# Shaping a minibinder against a Paenibacillaceae FMN reductase-like protein

The target is an NADPH-dependent FMN reductase-like domain-containing protein from Paenibacillaceae; the sequence shown may be one domain of it.

Target sequence: MNITIIAGSNHSAATSTRLSEYIKHLAVQEGHNVTLIDLYRTPLPFYSPEDTHGGHQALEGFKHALLEADGIVLATPEYHSGISGVLKNALDHVGQDHFNNKAVLSVSSAGGAVAVSSLTQLQTIVRNLHGINCPEWISIGGDQRKSFRVDVAFADIHPDVDLRVRRVVRSFLGLAQQLTASVTK

The binder is a 70-residue miniprotein whose first two helices face the target.

Starting design: SRRQRIALDSTMRFIEELIEEMTPNSSKEFLEEDIIKYDYALDDARLQFPPEIVEEFESLLQRFKEAVAQ

Predicted starting complex, target first:
């Protein structure tokens, strides 16, 4: 399957970006074609209904990767109990054609007490775009974030964190496969 | 919709697997977060599905909560 991962971070050493790289690693091990878009490294113009940004290569690539996806992963840090501004802006550029009937996994890195708010916000946006929310999500907060520092090898991820991430990714890929197979009904 | 039903059925199977695989070594912190996540999913299901389907999911979620409490 084609899996598109959007890392909605605003800095280079983000937990959510490293977690996105690990999710890519797991999905590639399962034999999937994975595109990871890091919005810090590949910034998009601000959305405006008055400007289509025709010819903008990063935006065209972003839209194409989402259009071709069988499953989508949206990763964000939690800022003020919400998703990052860069991720929200990216999602403002796309519509139902990019998300319709596709499995979507929500991923957040935050302090544990408020991790739910950004994840429920993501799921609301996905529902509006006619995507199919995976009810499983990944929330990484507090000491769990140590596993996703850039200097930590994937083999050194804390076992409890690794078990959780692997189970959720497996569930997401299973859902994406079922939804992709059901298109031909 | 049929696709929303596929997602609900996939979630219910995943919850059943969590119940079956649960051990004393399972992380209570993650399982308690799962309860919060599934309570949101149940509220969402009430908006999308007939009561008999919602009752099936609610019953499974109650079984999950009881298993976590052990």
């Amino acid at each position: 399957m084609n899996i598109t991962i959007i890392a909605g971070s605003n800095h280079s050493a983000a937990t959510s970006t490293r977690l996105s790289e690990y999710i890519k690693h797991l999905a590639v091990q399962e034999g999937h074609n994975v595109t990871l878009i890091d919005l810090y490294r590949t910034p998009l113009p601000f959305y405006s209904p008055e400007d289509t940004h025709g010819g903008h290569q990063a935006l065209e690539g972003f839209k194409h990767a989402l259009l071709e996806a069988d499953g989508i992963v949206l990763a964000t840090p939690e800022y003020h109990s919400g998703i990052s501004g860069v991720l929200k802006n990216a999602l403002d550029h796309v519509g139902q054609d990019h998300f319709n009937n596709k499995a979507v996994l929500s991923v957040s890195s935050a302090g544990g007490a408020v991790a739910v708010s950004s994840l429920t916000q993501l799921q609301t946006i996905v529902r509006n775009l006619h995507g199919i929310n995976c009810p499983e999500w990944i929330s990484i907060g507090g000491d769990q974030r140590k596993s996703f520092r850039v200097d930590v090898a994937f083999a050194d991820i804390h076992p409890d964190v690794d078990l959780r991430v692997r189970r959720v990714v497996r569930s997401f890929l299973g859902l994406a496969q079922q939804l992709t197979a059901s298109v031909t009904k | 919709s049929r696709r929303q039903r596929i997602a609900l059925d996939s979630t219910m199977r995943f919850i059943e697997e969590l119940i079956e695989e649960m051990t004393p070594n399972s992380s209570k912190e993650f399982l308690e977060e799962d309860i919060i996540k599934y309570d949101y999913a149940l509220d969402d299901a009430r908006l999308q599905f007939p009561p008999e389907i919602v009752e099936e999911f609610e019953s499974l979620l109650q079984r999950f909560k009881e298993a976590v409490a052990q």

The site combines a long target helix, running from about Asp160 to Ser182, with neighboring helical residues such as Val116 and Arg127 and a loop bearing Ile132, Pro135, Glu136 and Trp137. Below, residues numbered above 100 are the target's, and all others are the binder's.

None of these binders has been made or tested, so every structure and binding effect is a prediction. Each round modifies the current lead, beginning with the starting design.

## Round 1: F30W

What does a larger aromatic ring do in the binder's second helix? Predicted binding is essentially unchanged, and the starting design remains the current lead. Phe30 lies against the target's Gln144, Asp160 and Arg164, and its backbone hydrogen-bonds to Arg164. Tryptophan keeps only the packing on Arg164, while the binder's Glu33 gains contact with Val114, so losses and gains may roughly cancel.

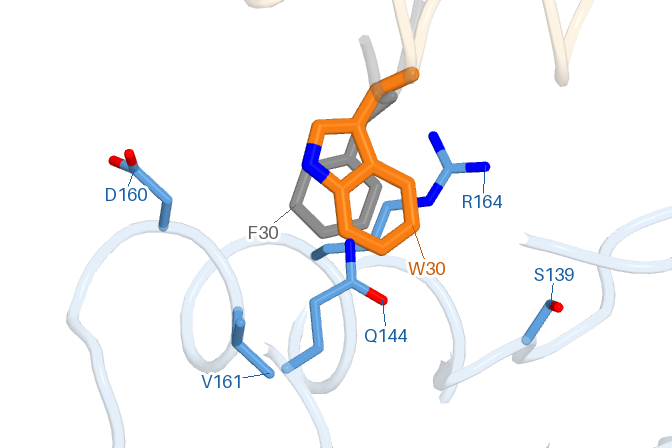
F30W near Gln144, Asp160 and Arg164, with the old side chain gray, the new one orange and target residues blue. Throughout, dashed lines are the polar contacts of just the one model drawn; the text goes by what most predictions agree on, which may be fewer bonds.

## Round 2: Q4M

And if a glutamine early in the first helix becomes methionine? Predicted binding stays about the same, and the substitution is not kept. Both side chains merely graze the target's Ile132, so the added hydrophobicity apparently finds little to work with.

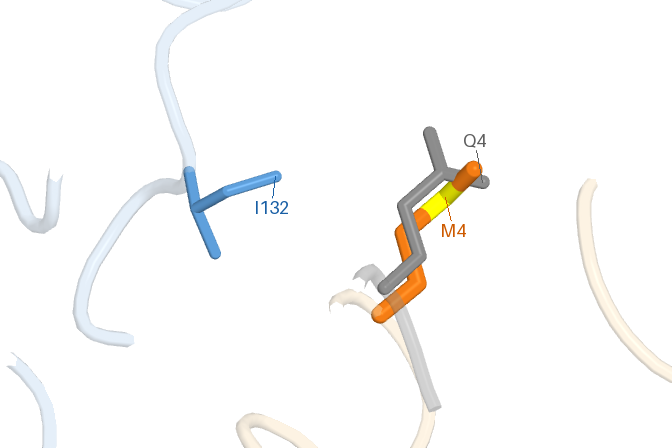
Q4M beside the target's Ile132.

## Round 3: Y40E

How does the second helix respond when a tyrosine gives way to an acid? Predicted binding is about unchanged, so the current lead stands. Tyr40 rests on the target's Val116 and Thr120, whereas glutamate makes no lasting contact, and the binder's Ile36 also leaves Val116. That patch seems to contribute little in this design.

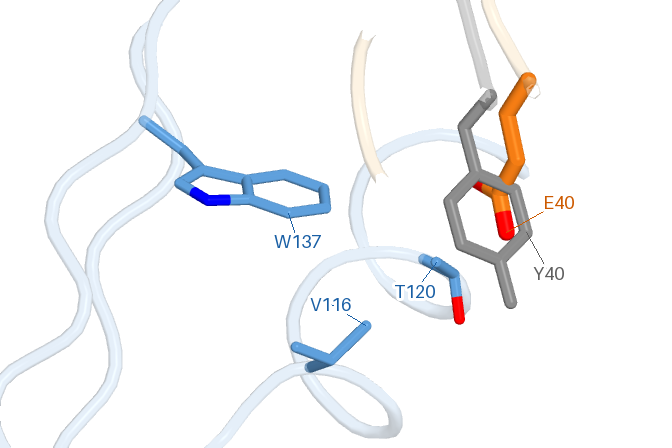
Y40E with Val116, Thr120 and Trp137 of the target.

## Round 4: R3Q+E21P+I36R

What follows from changing both helices at once? The combination is expected to reduce affinity and is dropped. In the current lead, Arg3 packs against the target's Asn101, Leu179 and Val183, Glu21 forms a salt bridge with Arg167, and Ile36 touches Val116. The variant cannot be placed reliably on the target. Proline late in a helix could disrupt it, but no single substitution can be blamed.

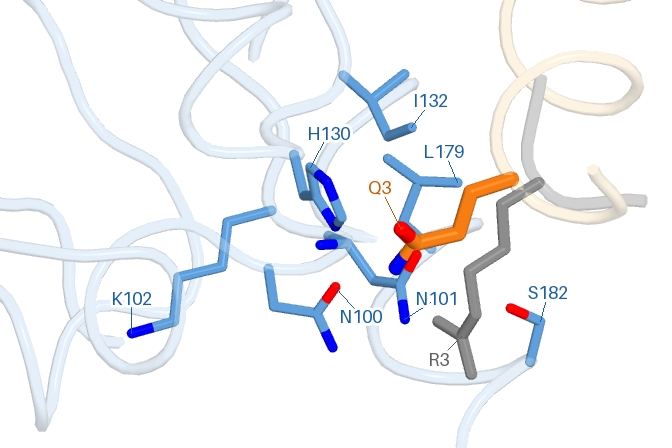
R3Q, with the variant overlaid on the earlier design's pose, near Asn101, Ile132 and Leu179.

## Round 5: R3P

What about proline alone, near the start of the first helix? Predicted binding is improved, and this variant becomes the current lead. Pro3 keeps arginine's contact with the target's Asn101 and trades Leu179 and Val183 for Ile132. Proline is well tolerated in a helix's first turn, where its backbone need not donate a hydrogen bond, and its rigidity may steady this end of the binder.

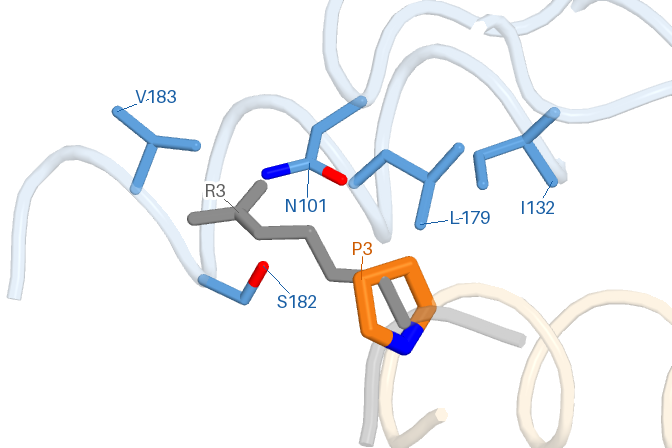
R3P among the target's Asn101, Ile132, Leu179 and Val183.

## Round 6: E21R

What comes of reversing a charge late in the first helix? The reversal is expected to reduce affinity, so Glu21 stays. Its salt bridge with the target's Arg167 disappears, and Arg21 finds no steady partner. Replacing an acid with a base beside a target arginine plausibly turns attraction into repulsion.

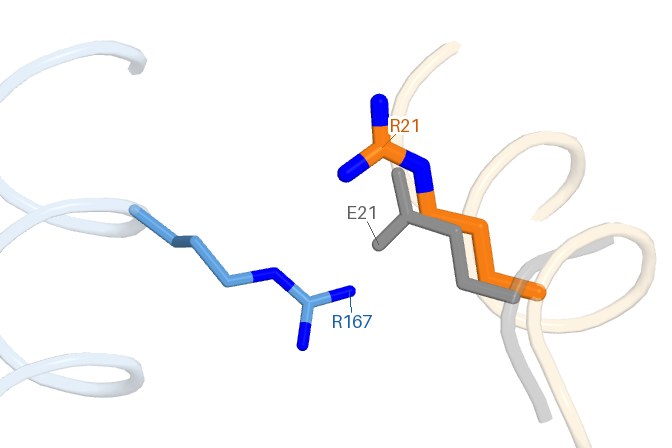
E21R and the target's Arg167.

## Round 7: P3V

How does valine compare with the new proline? Predicted binding is reduced, and Pro3 is retained. Valine touches the target's Asn101 and Ile132 as proline does, and adds Leu179. The binder's Glu33 gains Val114 and a salt bridge with Arg164, while Ala7 loses Leu175. These contacts do not readily explain the decline, which hints that proline's value lies in backbone shape.

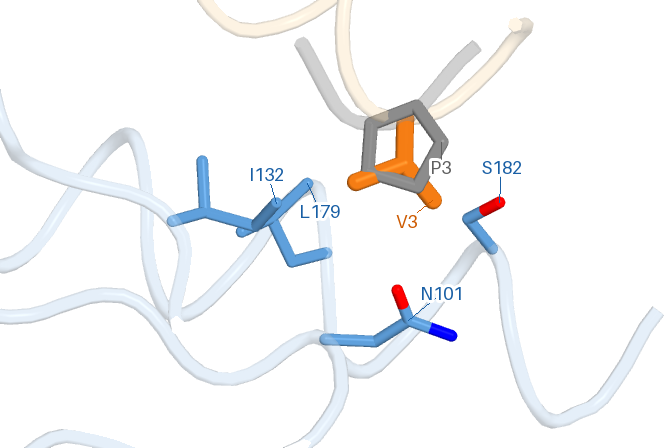
P3V beside Asn101, Ile132 and Leu179 of the target.

## Round 8: L31D

What happens when a leucine in the second helix becomes aspartate? This is expected to reduce affinity and is set aside. Leu31 only brushes the target's Arg164, yet the variant has no dependable bound position. The leucine may support the binder's own fold, which a charged residue with little liking for helices could unsettle.

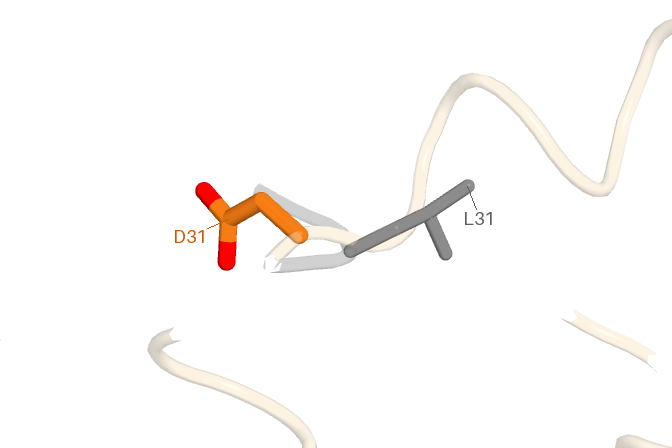
L31D, with no target residue near enough to be drawn.

## Round 9: L31D+K37H+Y40N

How does that aspartate fare alongside two more substitutions in the same helix? Predicted binding is again reduced, and the current lead holds. There, Lys37 packs against the target's Glu136 and Trp137 and pairs with the charge of Glu136, while Tyr40 covers Val116, Thr120 and Trp137. The variant's placement is once more uncertain. Since L31D does that alone, we learn little about its companions.

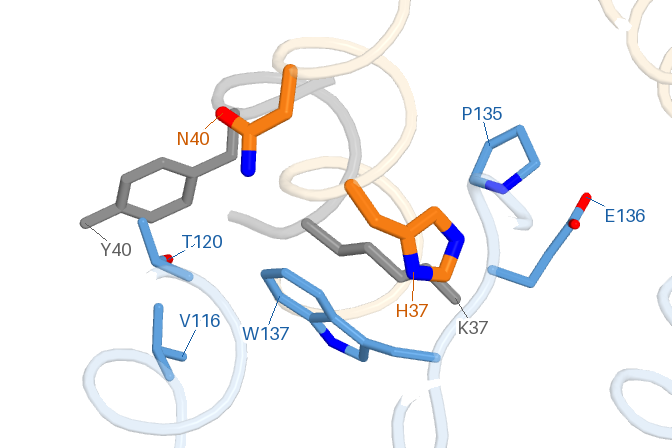
K37H+Y40N near Val116, Thr120, Glu136 and Trp137.

## Round 10: F30H

What does a smaller, more polar ring do at position 30? Histidine is expected to reduce affinity, so phenylalanine stays. His30 hydrogen-bonds to the target's Gln144 and Arg164 and still leans on Arg164, but gives up packing against Gln144, Asp160 and Val161. The binder's Glu33 gains Val114. Given that tryptophan is tolerated, this position seems to prefer a large, mostly nonpolar ring to extra hydrogen bonds.

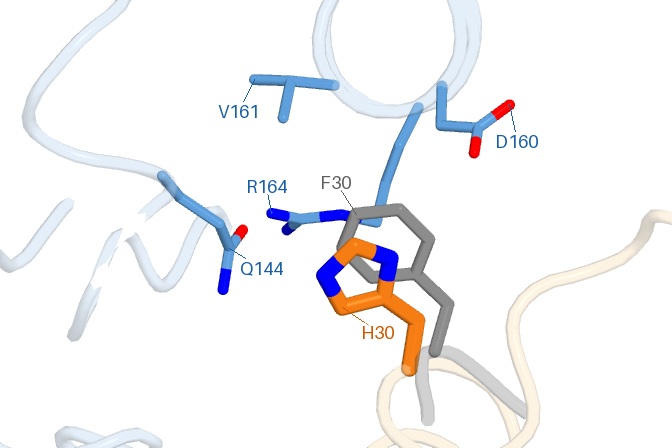
F30H with the target's Gln144, Asp160, Val161 and Arg164.

## Round 11: S10F

What if a serine midway along the first helix becomes phenylalanine? The substitution is expected to enhance affinity and enters the current lead. Ser10 hardly reaches the target's Ser171, whereas Phe10 spreads across Ser171, Gly174, Leu175 and Gln178. Glycine has no side chain, so it probably leaves a hollow that the ring can fill.

Other contacts shift too. The binder's Glu33 and Asp34 gain salt bridges with Arg164 and Arg167, respectively, and Lys37 hydrogen-bonds to the Trp137 backbone. Meanwhile Ala7 leaves Leu175, Glu21 leaves Arg167 and Phe30 leaves Gln144.

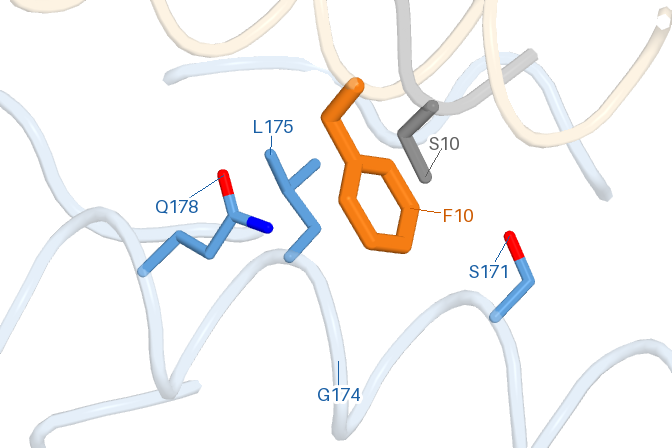
S10F against Ser171, Gly174, Leu175 and Gln178.

## Round 12: F14K

One turn further along, what does lysine do in place of phenylalanine? Predicted binding is reduced, and Phe14 remains. The ring packs against the target's Glu136, Arg167 and Ser171, while lysine only skims Glu136 and Ser171 and forms no salt bridge. The binder's Leu18 and Tyr38 lose their packing on Arg167 and Glu136, and Phe30 loses its backbone hydrogen bond. Phe14 thus appears to brace the surrounding interface.

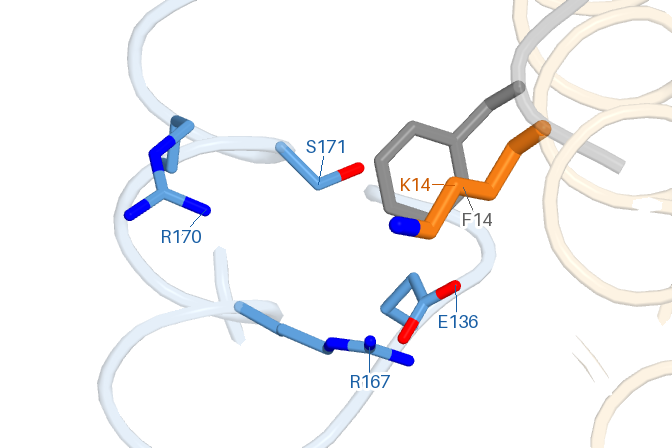
F14K near the target's Glu136, Arg167 and Ser171.

## Round 13: D44E

Does it matter if an acid in the second helix grows by one carbon? Glutamate is expected to reduce affinity and is not adopted. It keeps aspartate's salt bridge with the target's Arg127 and adds packing there. Elsewhere, the binder's Ala7, Glu21 and Phe30 recover their earlier contacts, but Glu33 and Lys37 lose hydrogen bonds to Trp137, and Asp34 loses Arg167. The longer side chain may nudge the binder into a less favorable position.

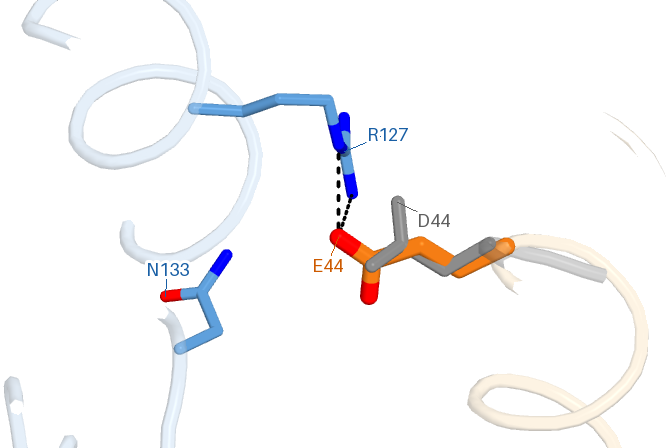
D44E with Arg127 and Asn133 of the target.

## Round 14: E33L

What is the effect of leucine in place of the binder's Glu33? Predicted binding is sharply reduced, leaving the current lead in place. Glutamate hydrogen-bonds to the target's Trp137 and forms a salt bridge with Arg164; leucine can do neither and settles on Val114. Ala7, Glu21 and Phe30 regain old contacts, but Phe10 loses Ser171, and both Leu18 and Asp34 lose Arg167. In this design, Glu33 seems to anchor a wider network.

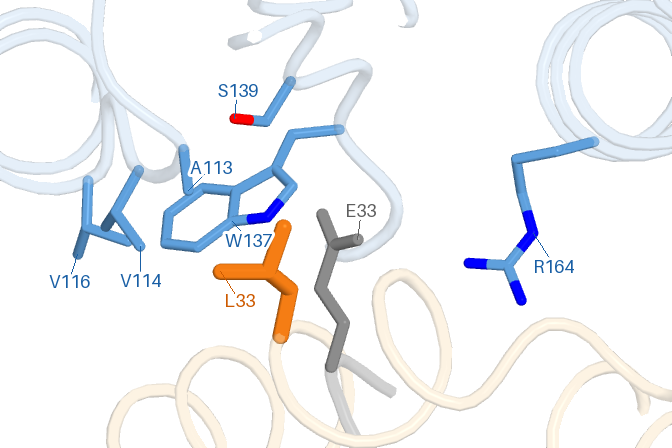
E33L among Val114, Trp137 and Arg164.

## Round 15: A7V

What does a slightly bulkier residue do at position 7 of the first helix? Valine is expected to reduce affinity greatly, so alanine stays. Ala7 lightly touches the target's Ile132 and Leu175, while valine presses on both and on Pro135. The binder's Phe30 and Ile36 gain packing, but Asp34 loses its bridge to Arg167 and Lys37 its hydrogen bond to Trp137. The branched side chain may act as a wedge in a tight space.

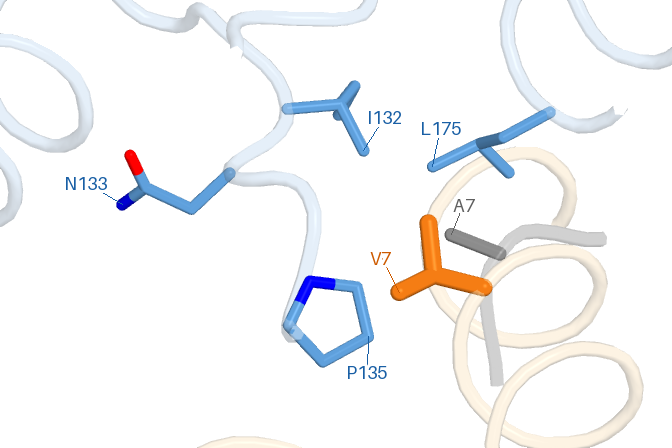
A7V near the target's Ile132, Pro135 and Leu175.

## Round 16: E17R+E21D+K37G

What results from a charge reversal, a shorter acid and a glycine together? Predicted binding is improved, and all three join the current lead. Arg17 gives up glutamate's salt bridge with the target's Arg170, and position 21 has no steady contact before or after. Gly37 just grazes Pro135 and Trp137, shedding lysine's bonds to Glu136 and Trp137 along with a positive charge near Arg164 and Arg167.

The binder's Tyr38 now packs on Pro135 and Glu33 on Arg164, although Glu33 loses its hydrogen bond to Trp137 and Tyr40 leaves Val116. Removing lysine may ease repulsion and let the helix sit closer, but the three substitutions cannot be credited separately.

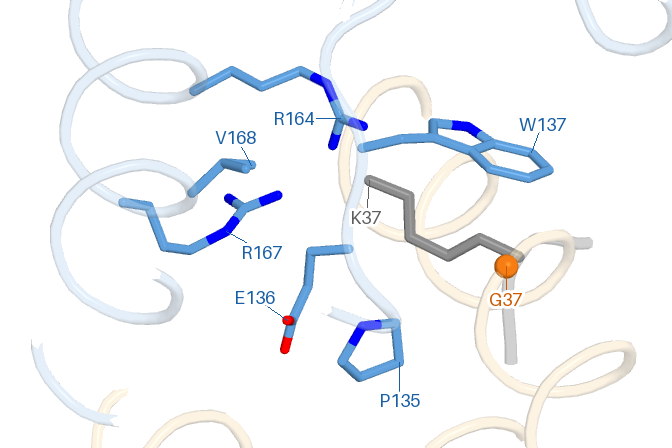
K37G beside Pro135, Glu136, Trp137, Arg164 and Arg167.

## Round 17: E33L

How does leucine at position 33 behave in this new setting? Predicted binding is now about unchanged, and Glu33 is kept. Leucine replaces glutamate's salt bridge and packing with glancing contacts to the target's Val114, Val116, Trp137, Ser139 and Arg164. Glutamate may matter less now that its hydrogen bond to Trp137 and the nearby charge of Lys37 are gone. A substitution's cost can depend on its neighbors.

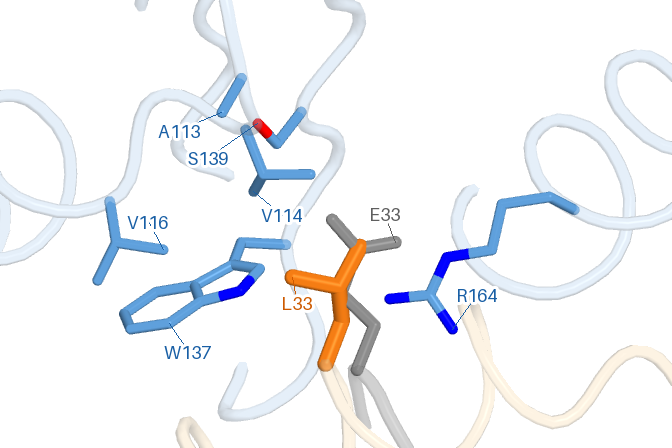
E33L with Val114, Val116, Trp137, Ser139 and Arg164.

## Round 18: A7V

And valine at position 7, in the same setting? Predicted binding is again greatly reduced, and the substitution is discarded. Alanine skims the target's Ile132, Leu175 and Leu179, whereas valine pushes against Ile132, Pro135 and Leu175. The binder's Glu33 loses its packing on Arg164, and Asp34 its salt bridge there. A similar result in two backgrounds strengthens the case that space here is limited.

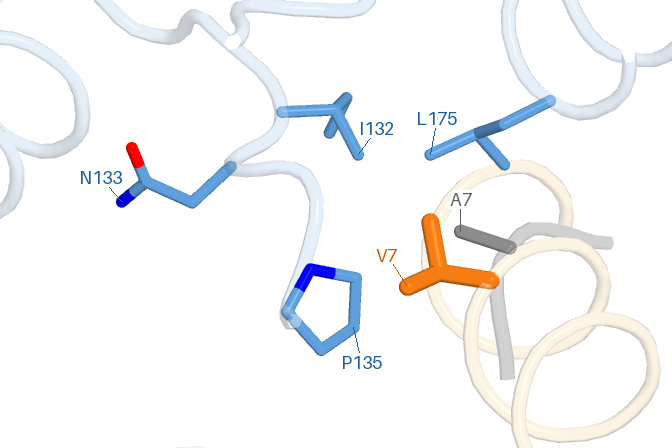
A7V among Ile132, Pro135 and Leu175 of the target.

## The resulting design

The best design is the one from round 16, carrying R3P+S10F+E17R+E21D+K37G. Its predicted binding is greatly improved over the start, and its interface is modelled with confidence.

Final sequence: SRPQRIALDFTMRFIERLIEDMTPNSSKEFLEEDIIGYDYALDDARLQFPPEIVEEFESLLQRFKEAVAQ

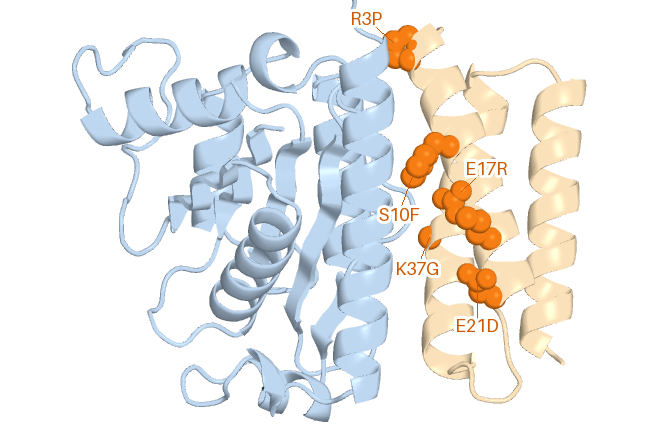
The whole final complex, with the target pale blue, the binder pale orange and side chains that differ from the start as orange spheres.

## What this target wants from a binder

Along the binder's first helix, the predictions favor proline at position 3 beside the target's Asn101, a small alanine at 7, and phenylalanines at 10 and 14. Phe10 covers the surface around the target's Gly174, while Phe14 spans Glu136, Arg167 and Ser171.

Along the second helix, they favor a large, mostly nonpolar ring at 30 against the target's Arg164, leucine at 31, and the shorter acid, aspartate, at 44 opposite Arg127. The binder's Glu33 and Asp34 meet the charges of Arg164 and Arg167, although the need for Glu33 depends on context and Asp34 is never varied. Gly37 is supported only together with Arg17 and Asp21. Positions 4 and 40 appear more forgiving.

The predictions argue against valine at 3 and especially at 7, positive charge at 14 or 21, histidine at 30, aspartate at 31 and glutamate at 44. Extra contact alone is a poor guide: added bulk is favored where the target appears to leave room, and disfavored where it seems to displace the rest of the interface.